Target, an ASCH domain-containing protein from a Clostridiaceae bacterium: MIFDIKRWKQWRKSKPSEKETSKVYNSLKENPVLLSRLNGRQVKYVSLRKGMESSETIIGKDGVINVIDDTEIVILCNTKVVFRHRLDRLKADELMSLAGVNLRYKDEVTGEDMTVIAYYKYYRQ

Starting binder, a 119-residue nanobody: QVQLVESGGGLVQAGGSLRLSCAASGSTVSTKIVGWYRQAPGKQRELVAAILSDSLKVYADSVKGRFTISRDNAKNTVYLQMNSLKPGDTAVYYCNLEDFSGVSVKEYWGQGTQVTVSS

Computed backbone of the complex, before any changes:
Amino acid sequence: MIFDIKRWKQWRKSKPSEKETSKVYNSLKENPVLLSRLNGRQVKYVSLRKGMESSETIIGKDGVINVIDDTEIVILCNTKVVFRHRLDRLKADELMSLAGVNLRYKDEVTGEDMTVIAYYKYYRQ
Amino acid sequence: QVQLVESGGGLVQAGGSLRLSCAASGSTVSTKIVGWYRQAPGKQRELVAAILSDSLKVYADSVKGRFTISRDNAKNTVYLQMNSLKPGDTAVYYCNLEDFSGVSVKEYWGQGTQVTVSS
Repeated sequence: MIFDIKRWKQWRKSKPSEKETSKVYNSLKENPVLLSRLNGRQVKYVSLRKGMESSETIIGKDGVINVIDDTEIVILCNTKVVFRHRLDRLKADELMSLAGVNLRYKDEVTGEDMTVIAYYKYYRQ
Repeated sequence: QVQLVESGGGLVQAGGSLRLSCAASGSTVSTKIVGWYRQAPGKQRELVAAILSDSLKVYADSVKGRFTISRDNAKNTVYLQMNSLKPGDTAVYYCNLEDFSGVSVKEYWGQGTQVTVSS
């Protein structure tokens, strides 16, 4: 009996990496679906990762994501702003777990690649 | 260069009202975070109110329902309407402008204006 190696290879090849959207947004400004999901979203904490560093630093807790005038995003933790950026220079993608969002930009002073990670609170309202 | 000029402080009886103004130059209030802080003798400076947009404002719990922050973008000016004033509101009130870029902030302060609430 001969194994059906062609079928096994075809099944492996068909793993659906191609089924997720391949749409790449140049900026968060151009992604109204994600903007709608982010606006008003409660977060349990916000972290910062600089450049190619592997570690994150917590920069805020118990926050809310706010989209202002479809031009800016602000993260407010208790009455303190911990992050504010224009949408047209900000890249965003949700974590694979959907437990949060990466917000990526270049620092205007240092030119360093920066990632702010906002971790959602699982509160519905 | 950024300058913040406060006005409207003074002496008022408890239960009275005052309106503080913060006129900005060298920076645009409509694209920045502008707020009022206060410091009483022997106390830490504390946030009173801040305006991030016409629809996004924050207040200290001690002033909610009594104070209102607003702005006039054409005049590049931020206001603090203070109603139902209490002796505990006595402090120097400072205008603050925060110019955020990502997680970085440039911060500017006004000179302060004295508010005294007599019993």

The site lies mostly on the target's β-strands. It includes hydrophobic residues such as Leu48, Ile68, Val74, Leu76 and Val81, and charged ones such as Lys50, Arg84 and Asp107. The nanobody approaches with its three loops, CDR1, CDR2 and CDR3, and is numbered sequentially rather than by an antibody scheme.

All structures and binding outcomes here are computed predictions, not measurements. Each variant is built on and compared with the template, the best design so far. Edited residues always belong to the binder.

## Variant 1: Thr31, Gly102 and Val103

The edits are Thr31→Asp, Gly102→Leu and Val103→Leu. Thr31 grazes the target's Arg84, Gly102 shares a backbone hydrogen bond with that arginine, and Val103 rests on target Leu48 while its backbone bonds to target Tyr105. Our calculations indicate that the trio strongly disfavors complex formation. No reliable pose emerges. Crowding around the CDR3 backbone is plausible, but no single edit can be blamed.

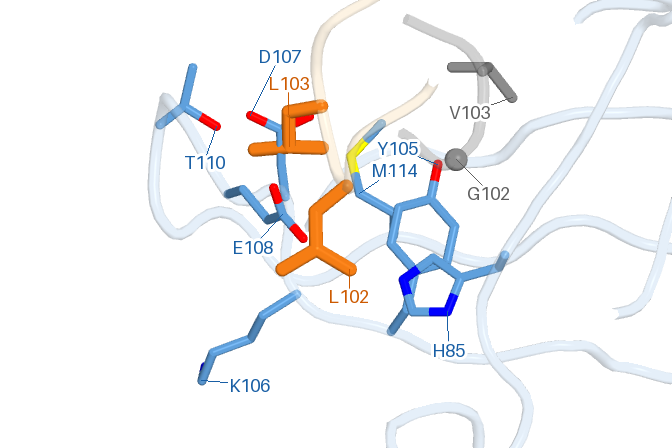
Val103→Leu and Gly102→Leu overlaid on the template's pose near target His85, Tyr105 and Asp107, with old side chains gray, new ones orange and target residues blue. Only one of the repeated predictions is pictured each time, with dashes for its possible hydrogen bonds; the discussion ignores those that don't recur across predictions.

## Variant 2: Ser101

Ser101→Asp replaces a CDR3 serine that hydrogen-bonds to the target's Glu108. What this does to predicted binding is reduce it sharply. The model cannot place the binder with confidence, perhaps because a carboxylate now faces another negative charge.

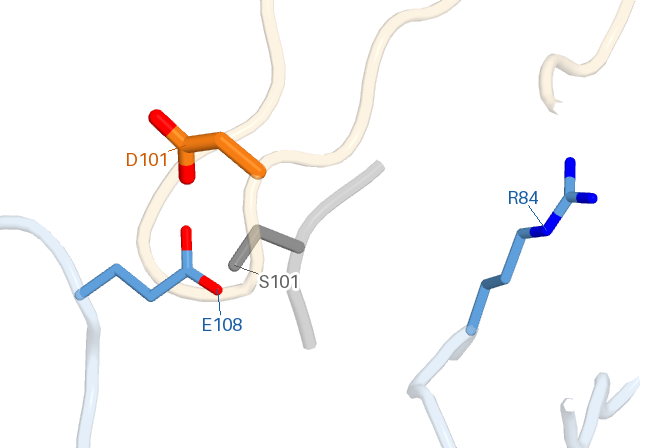
Ser101→Asp overlaid on the template's pose, with target Arg84 and Glu108.

## Variant 3: Lys106

Lys106→Tyr changes a CDR3 residue with no steady target contact. When it comes to this edit, modelled binding gets worse. The tyrosine only brushes the target's Val109, which does not explain the loss.

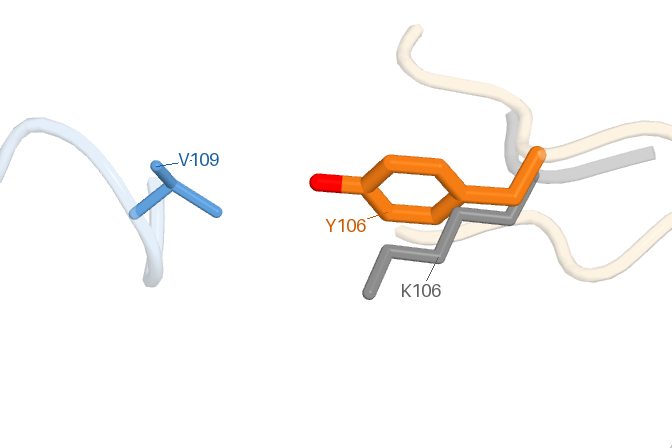
Lys106→Tyr with target Val109.

## Variant 4: Ile33

Next is Ile33→Glu, in CDR1, where the isoleucine lies against the target's Val81 and Arg84. Predicted affinity worsens greatly, and no dependable pose remains. Although glutamate could in principle pair with the arginine, the position probably needs a nonpolar side chain to cover the valine.

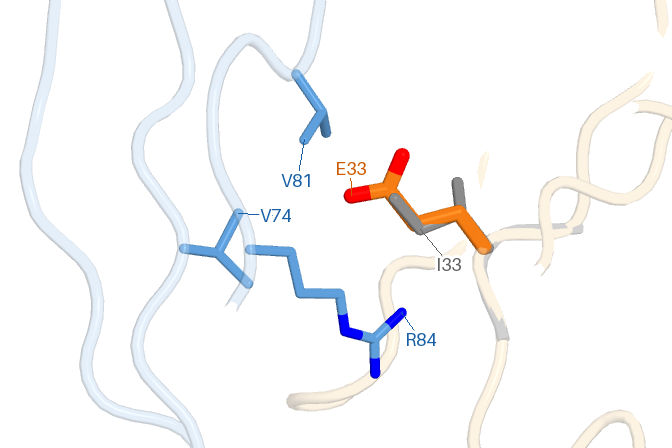
Ile33→Glu overlaid on the template's pose, with target Val74, Val81 and Arg84.

## Variant 5: Ser53

Ser53→Arg alters a CDR2 residue that sits against the target's Ile68. Our calculations indicate that the edit heavily disfavors the complex. With no trustworthy pose to inspect, we can only infer that a space suited to serine cannot take a long side chain.

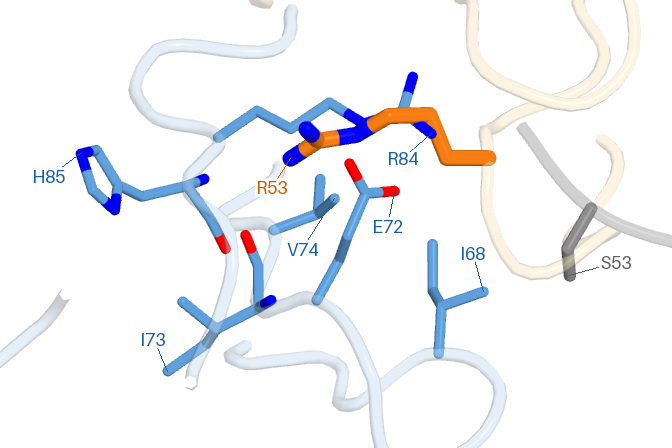
Ser53→Arg overlaid on the template's pose, with target Ile68, Glu72, Val74 and Arg84.

## Variant 6: Gly102

Gly102→Tyr puts a ring on the residue whose backbone bonds to the target's Arg84. The effect on computed binding is a steep reduction, with no convincing pose. Glycine allows close backbone approach and unusual torsion angles, so either could be what tyrosine here, and leucine in variant 1, takes away.

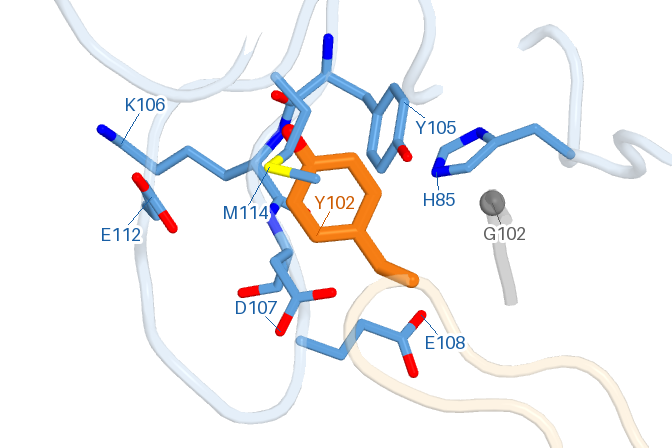
Gly102→Tyr overlaid on the template's pose, with target His85, Tyr105, Asp107 and Met114.

## Variant 7: Tyr59

Tyr59→Phe removes a hydroxyl from a CDR2 residue that just reaches the target's Thr79. Here, predicted binding gets better, and this variant becomes the template. Phenylalanine touches Thr79 just as lightly, so the contacts leave the gain unexplained.

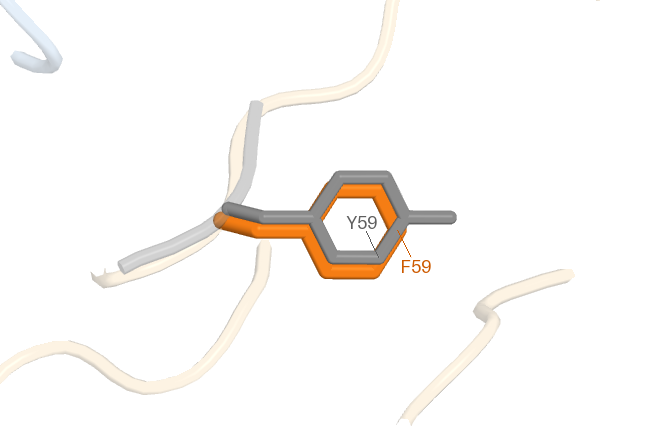
Tyr59→Phe, with no target residue close enough to be drawn.

## Variant 8: Ser104

Ser104→Tyr enlarges a CDR3 residue that skims the target's Asp107. Predicted affinity is roughly maintained, so the template is unchanged.

The tyrosine hydrogen-bonds to target Lys50 and lies against Asp107 and Met114, while binder Thr31 gains a backbone hydrogen bond to target Arg84. However, binder Ile33 loses its packing on Arg84, and Val103 its backbone bond to target Tyr105. The gains and losses may cancel.

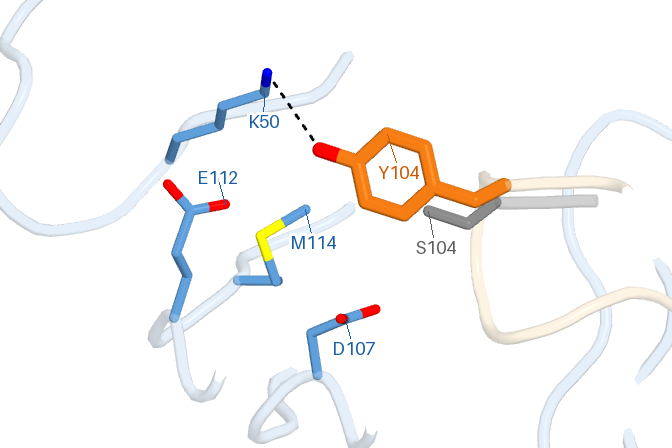
Ser104→Tyr with target Lys50, Asp107, Glu112 and Met114.

## Variant 9: Thr31

Thr31→Arg changes the CDR1 residue that grazes the target's Arg84. Our calculations indicate that it is about neutral toward complex formation, and it is not kept. The new arginine makes only glancing contact with target Glu72 and Arg84, suggesting a peripheral position with room to spare.

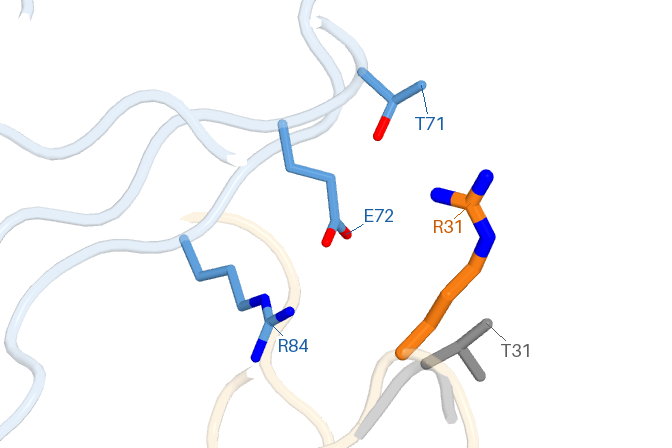
Thr31→Arg with target Thr71, Glu72 and Arg84.

## Variant 10: Ile33, Val58 and Val103

This variant combines Ile33→Met, Val58→Leu and Val103→Gln. On the target, Ile33 covers Val81 and Arg84, Val58 meets Leu76 and Thr79, and Val103 touches Leu48 and bonds through its backbone to Tyr105. What the combination does to modelled binding is cut it drastically, leaving no reliable pose. Each edit swaps a β-branched side chain for a longer one, so shape may matter, though their effects cannot be separated.

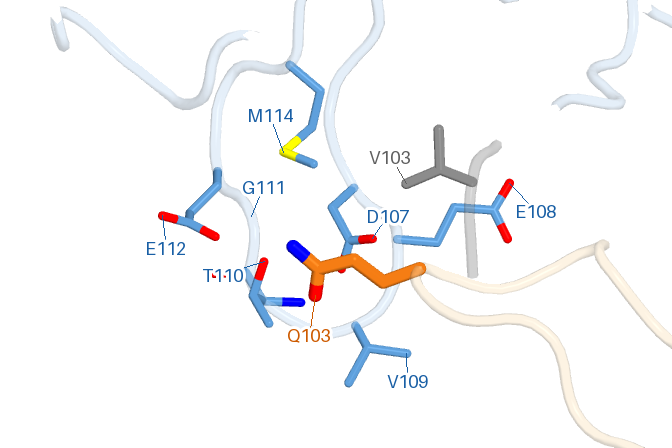
Val103→Gln overlaid on the template's pose, with target Asp107, Glu108, Glu112 and Met114.

## Variant 11: Ser101

Ser101→Gly removes a side chain that, in the current template, only brushes the target's Arg84 and Glu108. With this edit, predicted binding gets worse. Glycine makes faint contacts with target Arg84, His85, Tyr105 and Asp107. Serine may help through its small, uncharged polar group, or by keeping the loop less flexible than two consecutive glycines would.

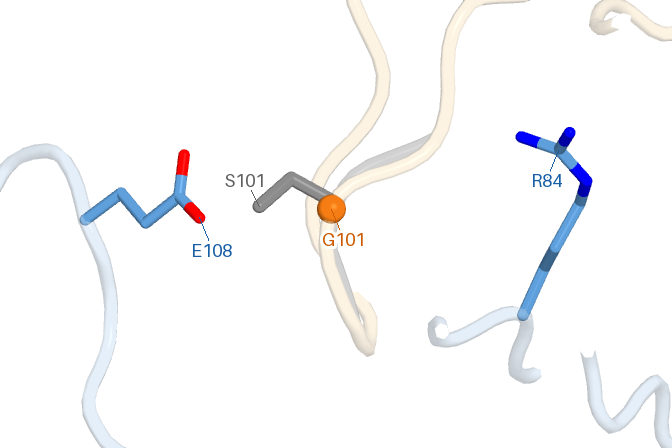
Ser101→Gly with target Arg84 and Glu108.

## Variant 12: Lys32, Ile33 and Ser53

The edits are Lys32→Asn, Ile33→Asp and Ser53→Leu. Lys32 lightly touches the target's Arg84, Ile33 rests on Val81 and Arg84, and Ser53 on Ile68. Expected affinity falls a long way, and the binder finds no credible pose. Acid at 33 and bulk at 53 echo variants 4 and 5, so either could be responsible.

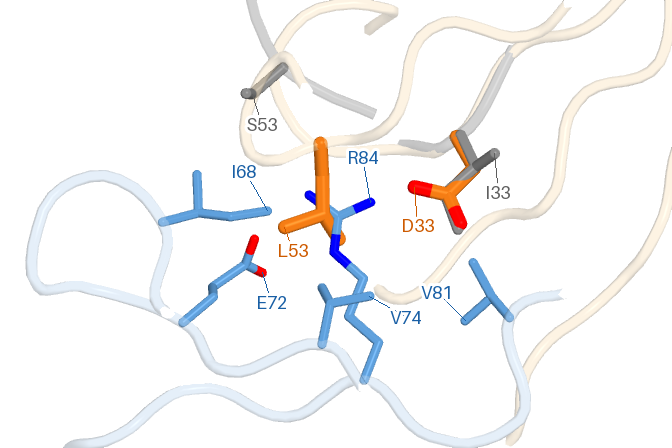
Ile33→Asp and Ser53→Leu overlaid on the template's pose, with target Ile68, Val74, Val81 and Arg84.

## Variant 13: Thr31, Ile33 and Phe59

Thr31→Arg and Ile33→Thr come with the reversion Phe59→Tyr. Thr31 and Phe59 graze the target's Arg84 and Thr79 respectively, while Ile33 lies on Val81 and Arg84. Our calculations indicate that the set strongly disfavors the complex, and no pose is dependable. Arg31 and Tyr59 each allow a pose in earlier designs, so suspicion falls on Thr33, which keeps the branching but offers less nonpolar surface.

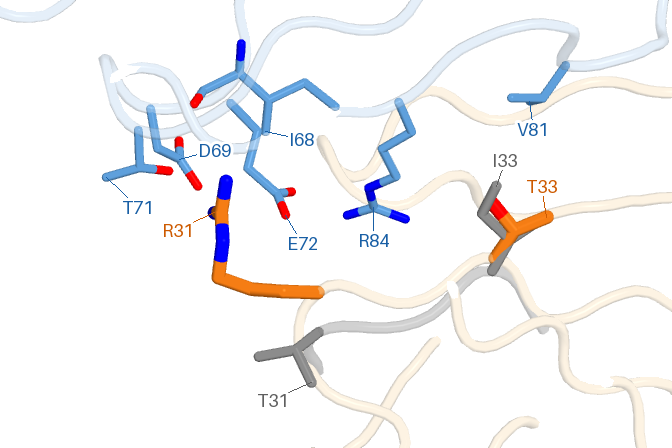
Ile33→Thr and Thr31→Arg overlaid on the template's pose, with target Ile68, Glu72, Val81 and Arg84.

## Variant 14: Leu52

Leu52→Asn changes a CDR2 residue that starts out nestled against the target's Leu76 and Val81. The effect on predicted binding is a large reduction, with no convincing pose. Asparagine is close to leucine in size, so the likely problem is a polar amide facing hydrophobic residues that cannot satisfy its hydrogen bonds.

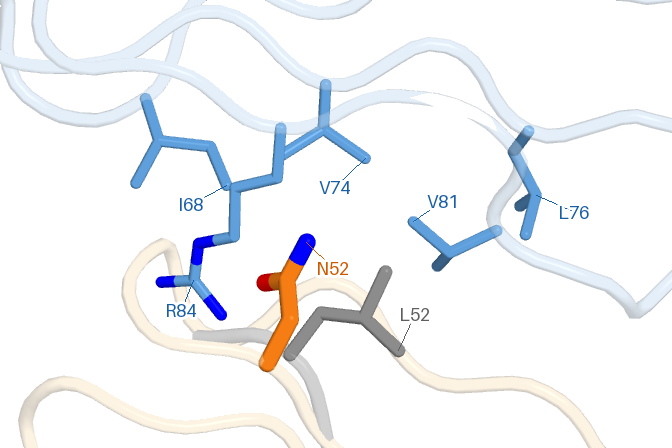
Leu52→Asn overlaid on the template's pose, with target Val74, Leu76 and Val81.

## Variant 15: Val105

Val105→Ser alters a CDR3 residue with no lasting target contact. When it comes to this edit, computed binding gets better, and Ser105 joins Phe59 in the template.

The serine makes no steady contact either. Instead, binder Phe100 gains packing on the target's Val82 and Phe83, while Val103 loses its backbone bond to target Tyr105. The benefit is probably indirect, with the loop settling so that Phe100 fits more fully.

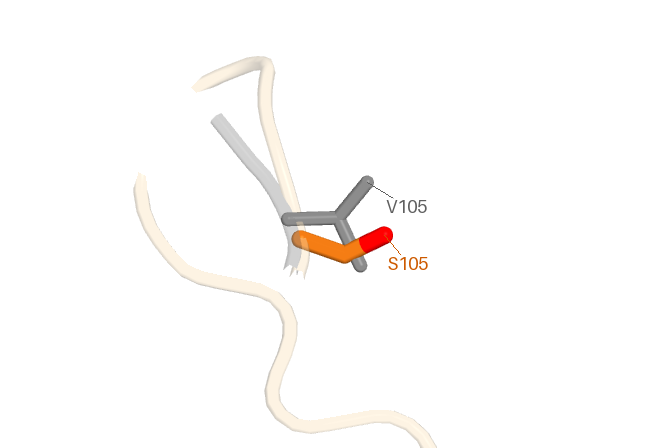
Val105→Ser, with no target residue close enough to be drawn.

## Variant 16: Ser101

Ser101→Asp returns on the new template, where the serine only skims the target's Arg84. Predicted affinity worsens severely, again without a reliable pose. The serine no longer bonds to target Glu108, so losing that bond cannot be the whole explanation. Negative charge near this acidic stretch remains a plausible cause.

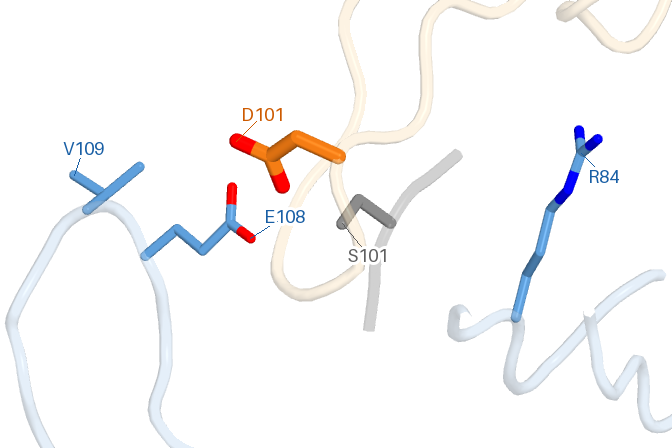
Ser101→Asp overlaid on the template's pose, with target Arg84, Glu108 and Val109.

## Variant 17: Leu52, Ser104 and Lys106

This variant combines Leu52→Val, Ser104→Tyr and Lys106→Tyr. Leu52 now only brushes the target's Val74, Leu76, Val81 and Arg84, and the other two have no steady contact. Our calculations indicate that the trio favors complex formation, and all three edits enter the template.

Val52 sits firmly on target Val74 and Val81. Tyr104 again bonds to target Lys50 and lies against Asp107 and Met114, while Tyr106 makes no lasting contact. Binder Leu56 and Phe100 lose their packing on target Leu76 and Arg84 respectively. A snugger hydrophobic fit at 52 may contribute, but valine is never tried alone. The tyrosines, singly neutral at 104 and unfavorable at 106, may also behave differently in this setting.

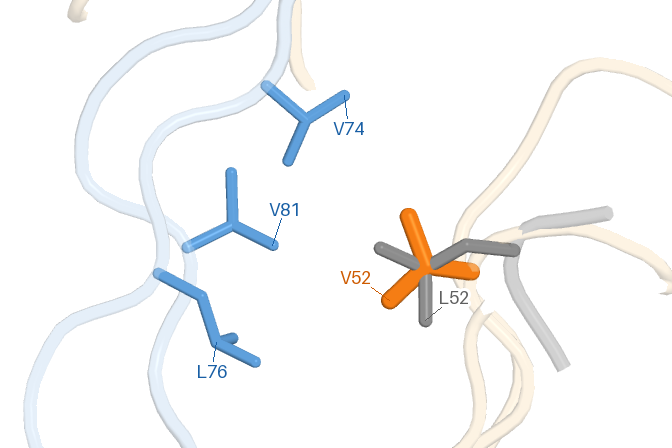
Leu52→Val with target Val74, Leu76 and Val81.

## Variant 18: Ile33, Val52 and Ser101

The edits are Ile33→Thr, Val52→Leu and Ser101→Asp. Ile33 rests on the target's Val81, Val52 on Val74 and Val81, and Ser101 grazes Arg84. What they do to modelled binding is reduce it greatly, and no trustworthy pose remains. Asp101 alone has this effect on earlier templates, so we learn little about the other two edits.

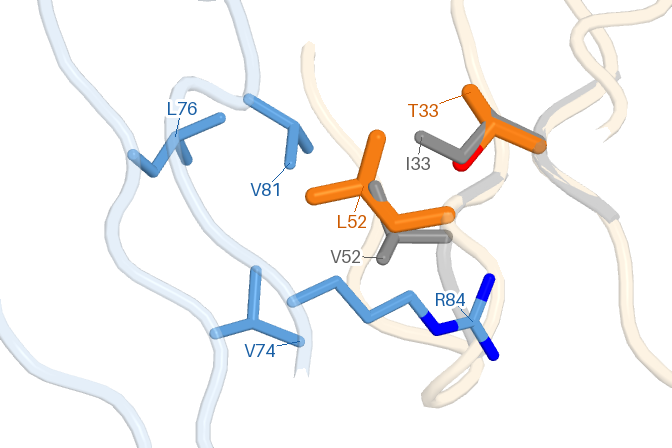
Val52→Leu and Ile33→Thr overlaid on the template's pose, with target Val74, Leu76, Val81 and Arg84.

## What the target wants

The best design overall is variant 17: QVQLVESGGGLVQAGGSLRLSCAASGSTVSTKIVGWYRQAPGKQRELVAAIVSDSLKVFADSVKGRFTISRDNAKNTVYLQMNSLKPGDTAVYYCNLEDFSGVYSYEYWGQGTQVTVSS

It carries Leu52→Val, Tyr59→Phe, Ser104→Tyr, Val105→Ser and Lys106→Tyr. It is predicted to bind far better than the starting nanobody, with a confidently modelled interface.

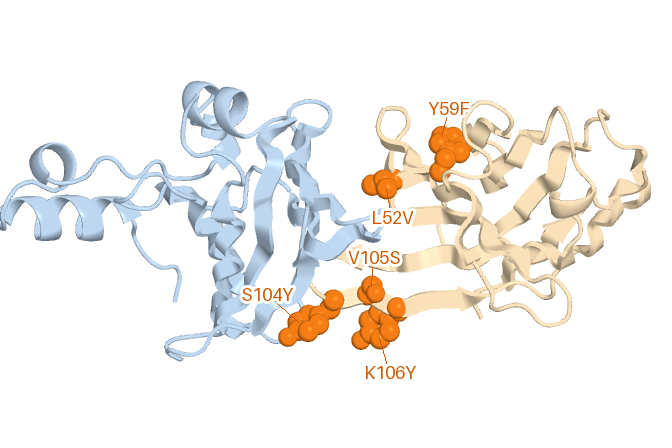
The final complex, target pale blue and binder pale orange, with side chains that differ from the start as orange spheres.

The predictions favor nonpolar cover for the target's hydrophobic strands. Binder Ile33, Val52 and Phe100 converge on target Val81, with Phe100 extending to Val82 and Phe83. Binder Leu56 meets target Asn66, Ile68 and Val74, Val58 meets Leu76 and Thr79, and the small Ser53 fits against Ile68.

In CDR3, they favor serine at 101, glycine at 102 for the backbone bond to target Arg84, and valine at 103 against target Leu48. Tyr104 adds a hydrogen bond to target Lys50, though it brings no predicted gain alone. Phe59 and Ser105 are favored despite little or no direct contact.

The predictions argue against charge or polarity at 33, a polar amide at 52, bulk at 53 or 102, and aspartate or glycine at 101.